Nanobody swaps against a FeoA-like domain

The surface our binder covers is a patch of beta strands and their connecting loops, where methionine, leucine and alanine side chains lie among exposed backbone groups and several arginines. It belongs to a ferrous iron transporter FeoA-like domain-containing protein from Bacillota.

Here is the target sequence: MVQPWNLAALGEGESGYVISVSTHPALKHRLEDLGLIPGTRVTCMARSPAGDPCAYLIRGALIALRQADAREIALRPAQEWRG

The binder is a nanobody, and it starts as follows: QVQLVESGGALVQPGGSLRLSCAASGFTFSNYLMRWYRQAPGKEREWVAAILSGGRGITYEDSVKGRFTISRDDARNTVYLQMNSLKPEDTAVYYCAATNLEELFKGFGEEPRAHWGQGTQVTVSS

Residues are numbered sequentially along each chain, without an antibody numbering scheme. All the structures and binding effects come from computation, and none is measured.

In the starting model, the nanobody's CDR3 loop lays L104, F105 and F108 across the patch, while its R35 and Y37 hydrogen bond to the backbone of target G60. Each mutant is made from the best design so far, which we call the parent sequence, and is compared with it.

We begin with R35Q, in CDR1, which is predicted to be neutral. Glutamine keeps the hydrogen bond to the backbone of target G60, though it gives up arginine's contact with target L62. The positive charge seems dispensable here, but without a gain the parent sequence stays as it is.

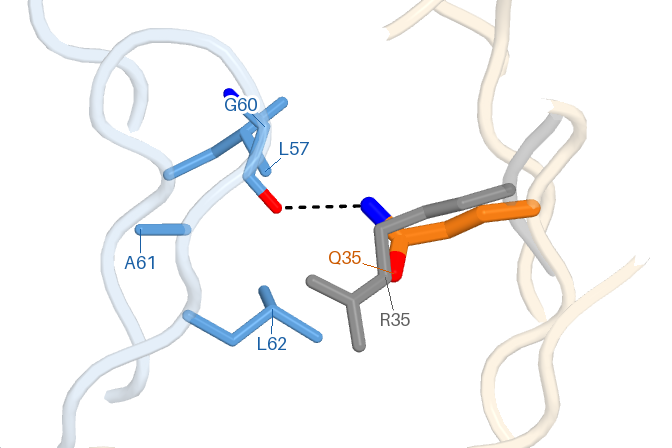
R35Q is shown near target L57, G60, A61 and L62, with the old side chain in gray, the new one in orange and target residues in blue. Each close-up shows one of several predicted models, with close polar atoms joined by dashes; some don't hold up in repeat predictions, and the text doesn't count them.

K106R, in CDR3, makes no appreciable difference in silico. Neither lysine nor arginine holds a lasting contact with the target, and the charge is the same, so the interface has little to respond to.

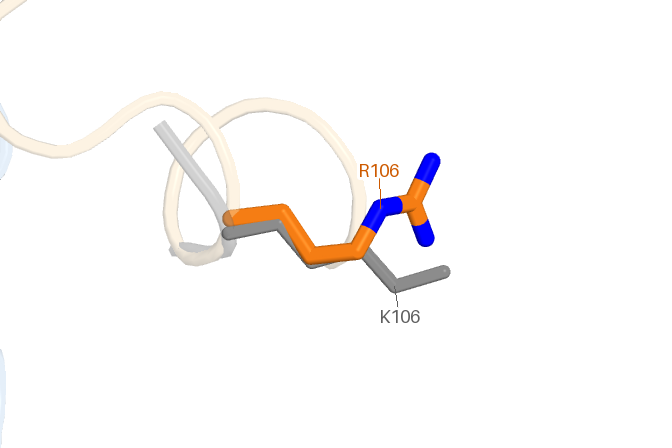
K106R is shown with no target residue close enough to draw.

Next is E111G, also in CDR3, and the prediction is neutral. The glutamate lies against target L62, whereas glycine only grazes target R30. Binder F108 also leaves target P53, and binder G109 loses its backbone hydrogen bond with target A64. The contacts do not explain why these losses cost so little.

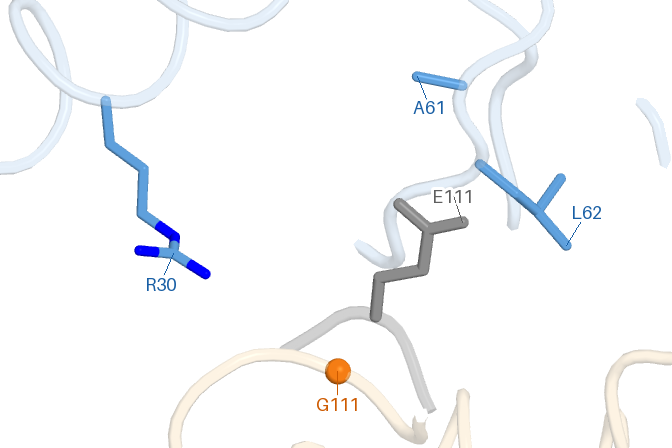
E111G is shown with target R30, A61 and L62.

The CDR3 swap F108L outperforms the parent sequence in silico. Phenylalanine rests on target P53 and R66, and leucine keeps both while also reaching target A64 and L65. Nearby, binder P112 replaces E111 against target L62. A smaller, branched side chain may settle closer to this strand than a flat ring can. We carry L108 forward.

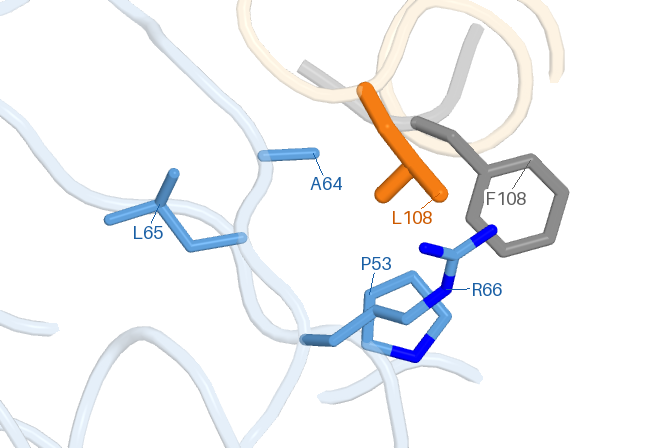
F108L is shown with target P53, A64, L65 and R66.

On that background, E111L is predicted to be neutral. The glutamate, now beside target A61, gives way to a leucine that meets target L34, and binder E110 gains a salt bridge with target R30. These plausible new contacts bring no net advantage, so E111 stays.

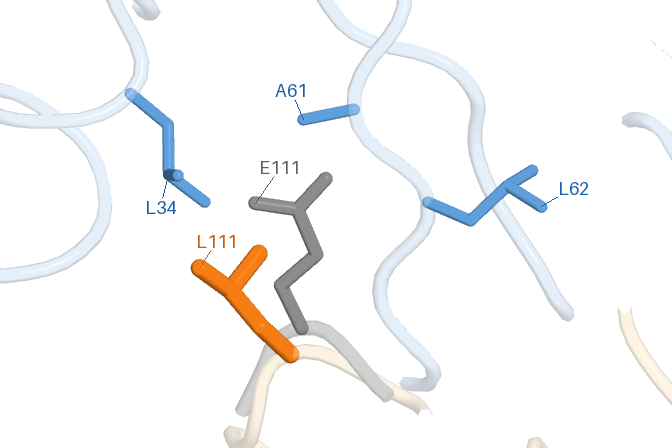
E111L is shown with target L34, A61 and L62.

Moving to CDR2, we find that L52M performs about like the parent sequence. Leucine touches target A46, and the longer methionine extends to target M45 as well. A little more nonpolar contact at this spot apparently adds little.

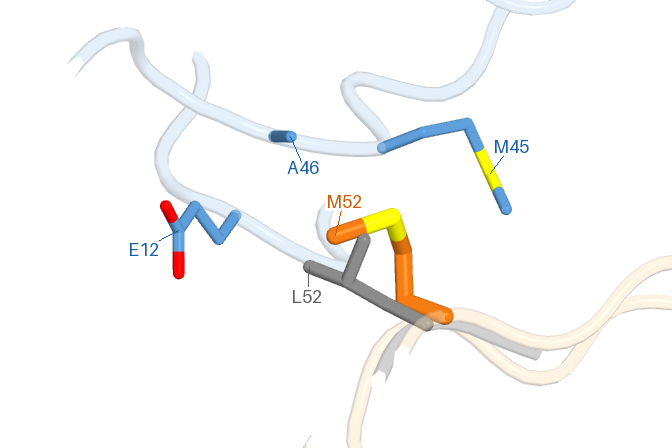
L52M is shown with target E12, M45 and A46.

L52P, at the same position, also comes out neutral. Proline trades the contact with target A46 for one with target M45. The model seems to tolerate quite different nonpolar shapes here without preferring any, and the parent sequence is unchanged.

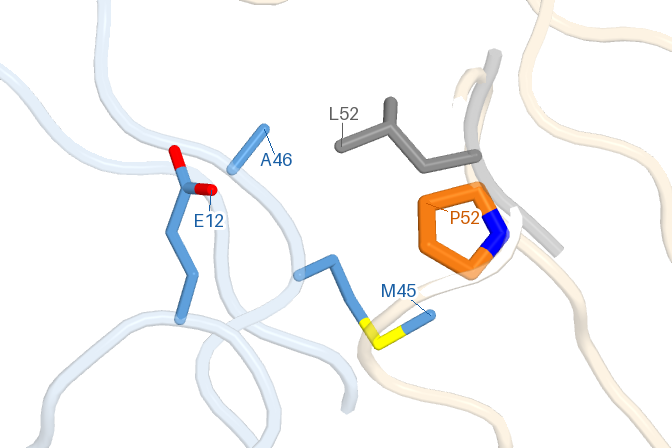
L52P is shown with target E12, M45 and A46.

Back in CDR3, F105V is predicted to be deleterious. The phenylalanine ring spreads over target A46, R47, S48, P53, C54 and A55, and of these valine reaches only A46 and C54. The neighboring binder residue L104 also loses target I63 and A64. Valine is probably too short to fill this site and support the loop around it, so we keep F105.

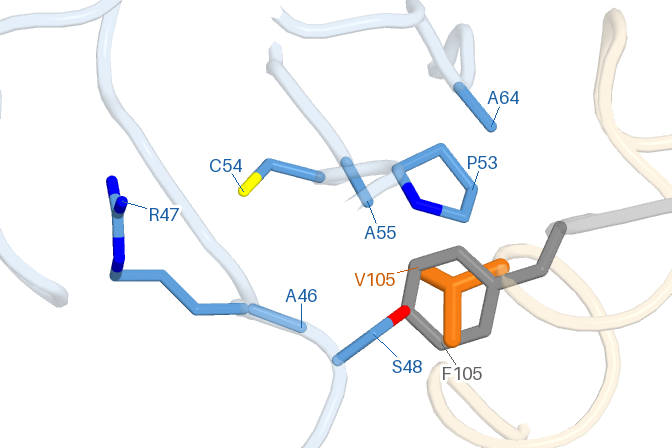
F105V is shown with target A46, R47, S48, P53, C54, A55 and A64.

The double mutant R35K+G109A, spanning CDR1 and CDR3, underperforms in silico. Lysine preserves the hydrogen bond to target G60 but lets go of target L62. The glycine's backbone hydrogen bonds to target R30 and A64, whereas alanine makes no stable contact, and binder L104 and L108 both come away from target A64. Glycine may permit a loop shape that alanine disfavors, although we cannot separate the two swaps. Neither is kept.

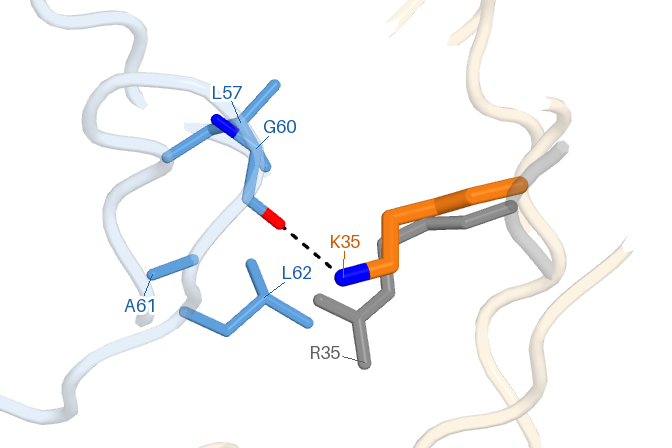
R35K is shown with target L57, G60, A61 and L62.

Now take L52N, in CDR2, which is predicted to be beneficial. In place of leucine's contact with target A46, asparagine sits against target M45 and hydrogen bonds to its backbone. Binder T59 also gains hydrogen bonds to target R41 and T43. Remember that methionine and proline both reach M45 without benefit, which suggests that the polar bonds make the difference. N52 joins L108 in the parent sequence.

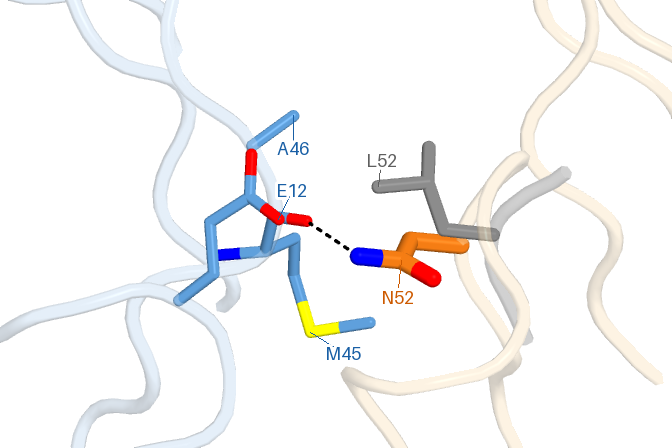
L52N is shown with target E12, M45 and A46.

Further along CDR2, R56H leaves the prediction essentially unchanged. Arginine forms a salt bridge with target E12, while histidine merely brushes target G13. That bridge seems to contribute little, as is common when water competes for charged groups. R56 remains.

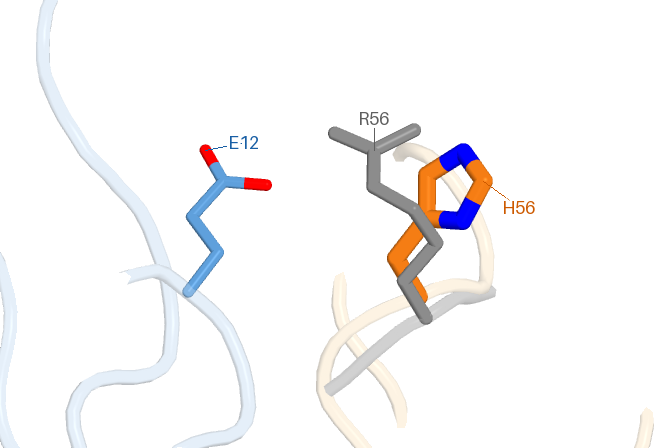
R56H is shown with target E12.

For E110Y, in CDR3, the computed effect is neutral. Glutamate makes only glancing contact with target R30, L62 and I63. Tyrosine leans against R30, and binder E111 gains contact with target L62, including a hydrogen bond to its backbone. The fuller contacts do not translate into a gain, and the swap is dropped.

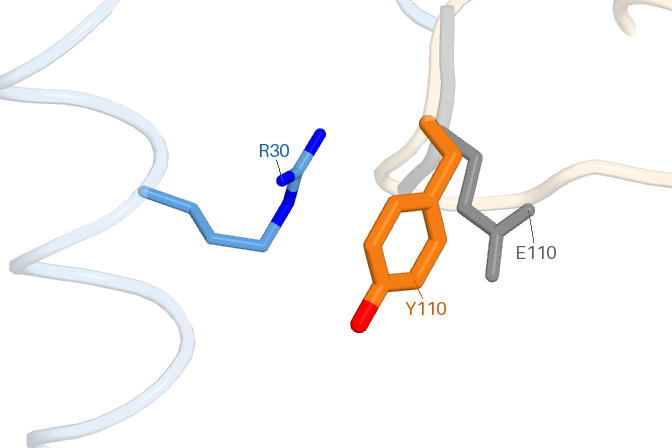
E110Y is shown with target R30.

R35V+F105L, in CDR1 and CDR3, underperforms in silico by a wide margin. Valine still touches target L62, but its side chain cannot hydrogen bond to target G60. Leucine at 105 meets only target P53 and A64, abandoning most of the ring's footprint. The rest of CDR3 shifts too, with binder L101 moving onto target S48, C54 and A55 while binder L104 and L108 lose contacts. Disturbing two anchoring points at once may explain the size of the drop, but neither swap is tested alone. Both are discarded.

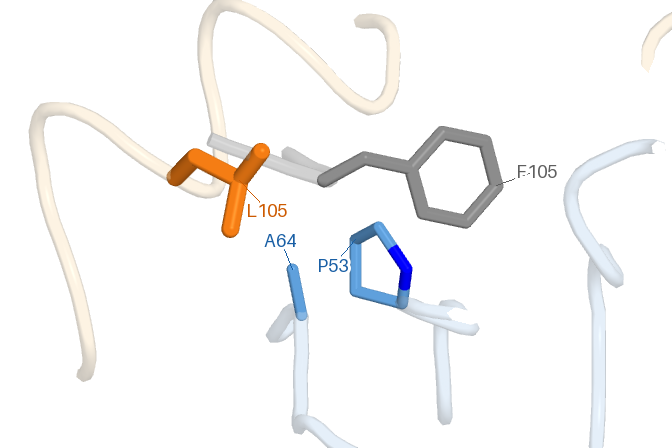
F105L is shown with target P53 and A64, with the old binder superimposed on the new pose.

E111V, in CDR3, is predicted to be neutral. In the current parent sequence the glutamate touches target L34, and valine does the same. With glycine, leucine and valine all tolerated, this position appears to ask little of its side chain, and we leave it as glutamate.

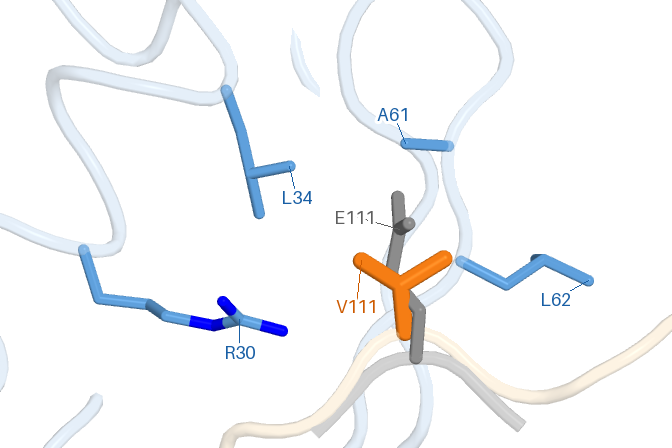
E111V is shown with target R30, L34, A61 and L62.

The CDR3 mutant F105I comes out level with the parent sequence. Isoleucine retains only target P53 and C54 from the ring's footprint. Binder T59 loses its bond to target R41 and binder L104 leaves target A64, while binder E111 picks up target L62. These contacts do not readily explain why isoleucine is tolerated when valine is not. Its extra carbon may help, but the parent sequence has also changed in between. F105 stays.

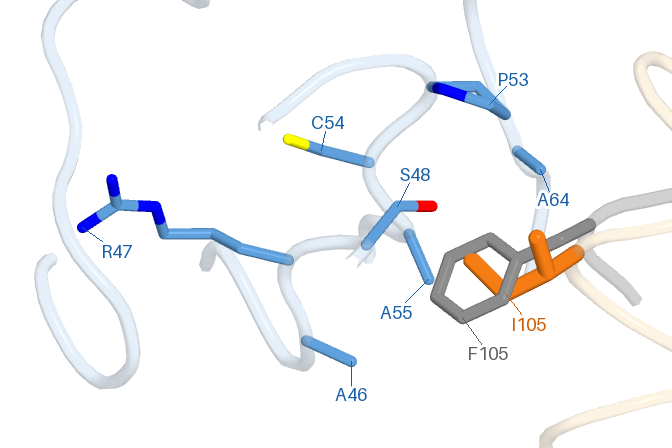
F105I is shown with target A46, R47, S48, P53, C54, A55 and A64.

Pairing CDR2 and CDR3 swaps in I58F+L108Y gives a neutral prediction. Position 58 stays at the fringe of target M45 with either side chain. Tyrosine at 108 gives up leucine's seat on target P53, A64, L65 and R66 and just skims target R30. Binder E111 gains a hydrogen bond to the backbone of target L62, which might offset that loss. Neither swap is carried forward.

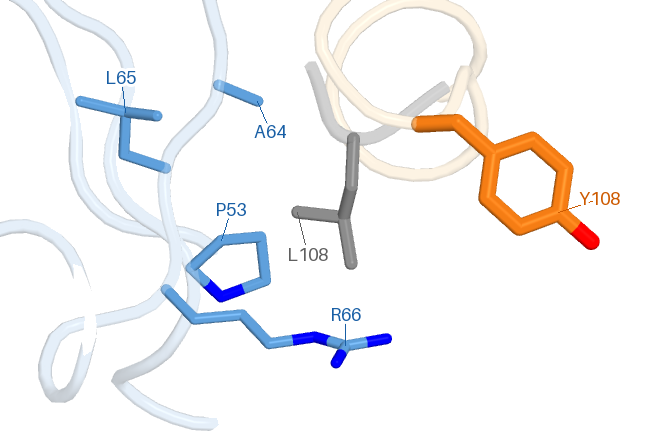
L108Y is shown with target P53, A64, L65 and R66.

I51L, in CDR2, neither outperforms nor underperforms in silico. Both isomers scarcely reach target M45. The hydrogen bonds from binder T59 to target R41 and from binder G109 to target R30 disappear, which suggests that neither is essential. We keep I51.

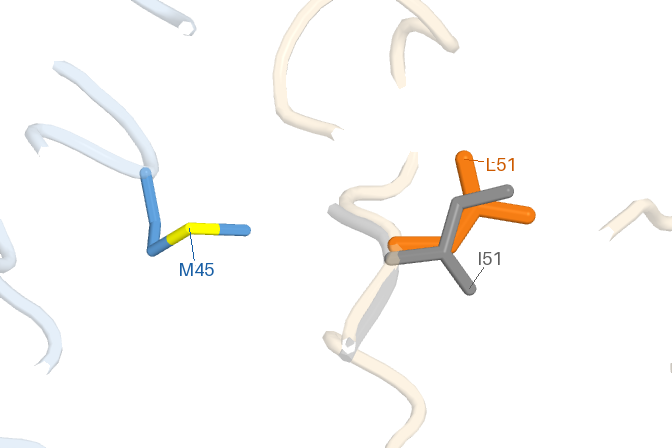
I51L is shown with target M45.

N31D+G57A, in CDR1 and CDR2, is predicted to be beneficial. Position 31 has no persistent target contact as either asparagine or aspartate. At 57, glycine lightly touches target G13 and M45, while alanine rests properly against M45. The added methyl group is the visible change, but a negative charge could also suit this arginine-bearing surface from a distance, so the credit belongs to the pair. Both swaps are kept.

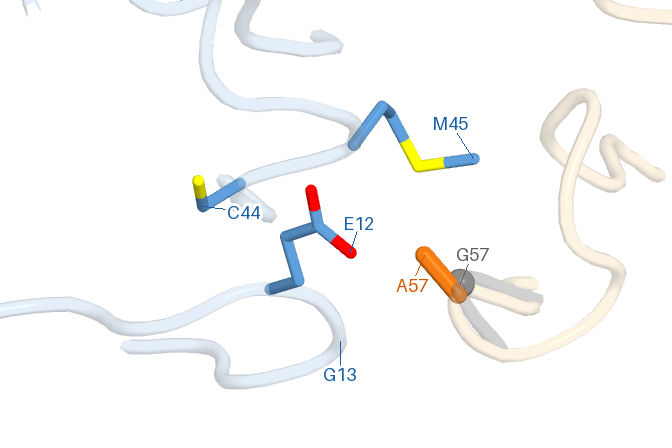
G57A is shown with target E12, G13, C44 and M45.

That makes N31D+L52N+G57A+F108L the best design overall. It far outperforms the starting nanobody in silico, and its interface is predicted with confidence.

Here is its sequence: QVQLVESGGALVQPGGSLRLSCAASGFTFSDYLMRWYRQAPGKEREWVAAINSGGRAITYEDSVKGRFTISRDDARNTVYLQMNSLKPEDTAVYYCAATNLEELFKGLGEEPRAHWGQGTQVTVSS

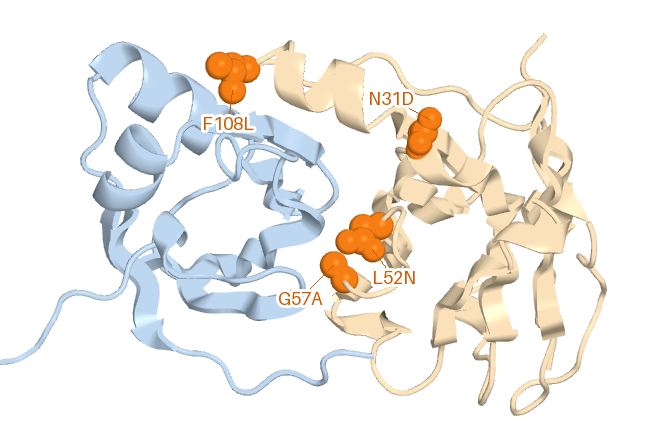
The whole final complex is shown with the target in pale blue, the binder in pale orange and the side chains that differ from the start as orange spheres.

So what does this target want from a binder? The predictions favor a hydrophobic CDR3 laid across its strands. Binder L104 covers target A55 and L62 through A64. Position 105 favors a substantial nonpolar side chain, with phenylalanine covering target A46 through S48 and P53 through A55, and isoleucine tolerated. At 108, leucine is preferred to phenylalanine against target P53 and A64 through R66. Outside that loop, binder L33 and W47 add nonpolar cover over target M45, L62 and L57.

Around these contacts, the predictions favor hydrogen bonds to the target's exposed backbone: from binder Y37 and a long polar residue at 35 to target G60, from asparagine at 52 to target M45, and from the backbone of G109 to target A64. Alanine at 57, beside target M45, is favored together with aspartate at 31.

The changes to avoid, according to the model, are valine at 105, the pair R35K+G109A and especially the pair R35V+F105L. Binder positions 51, 56, 106, 110 and 111 accept the swaps tried without gaining from them, even when new contacts appear, so an extra contact at the edge of this patch is not enough to expect tighter binding.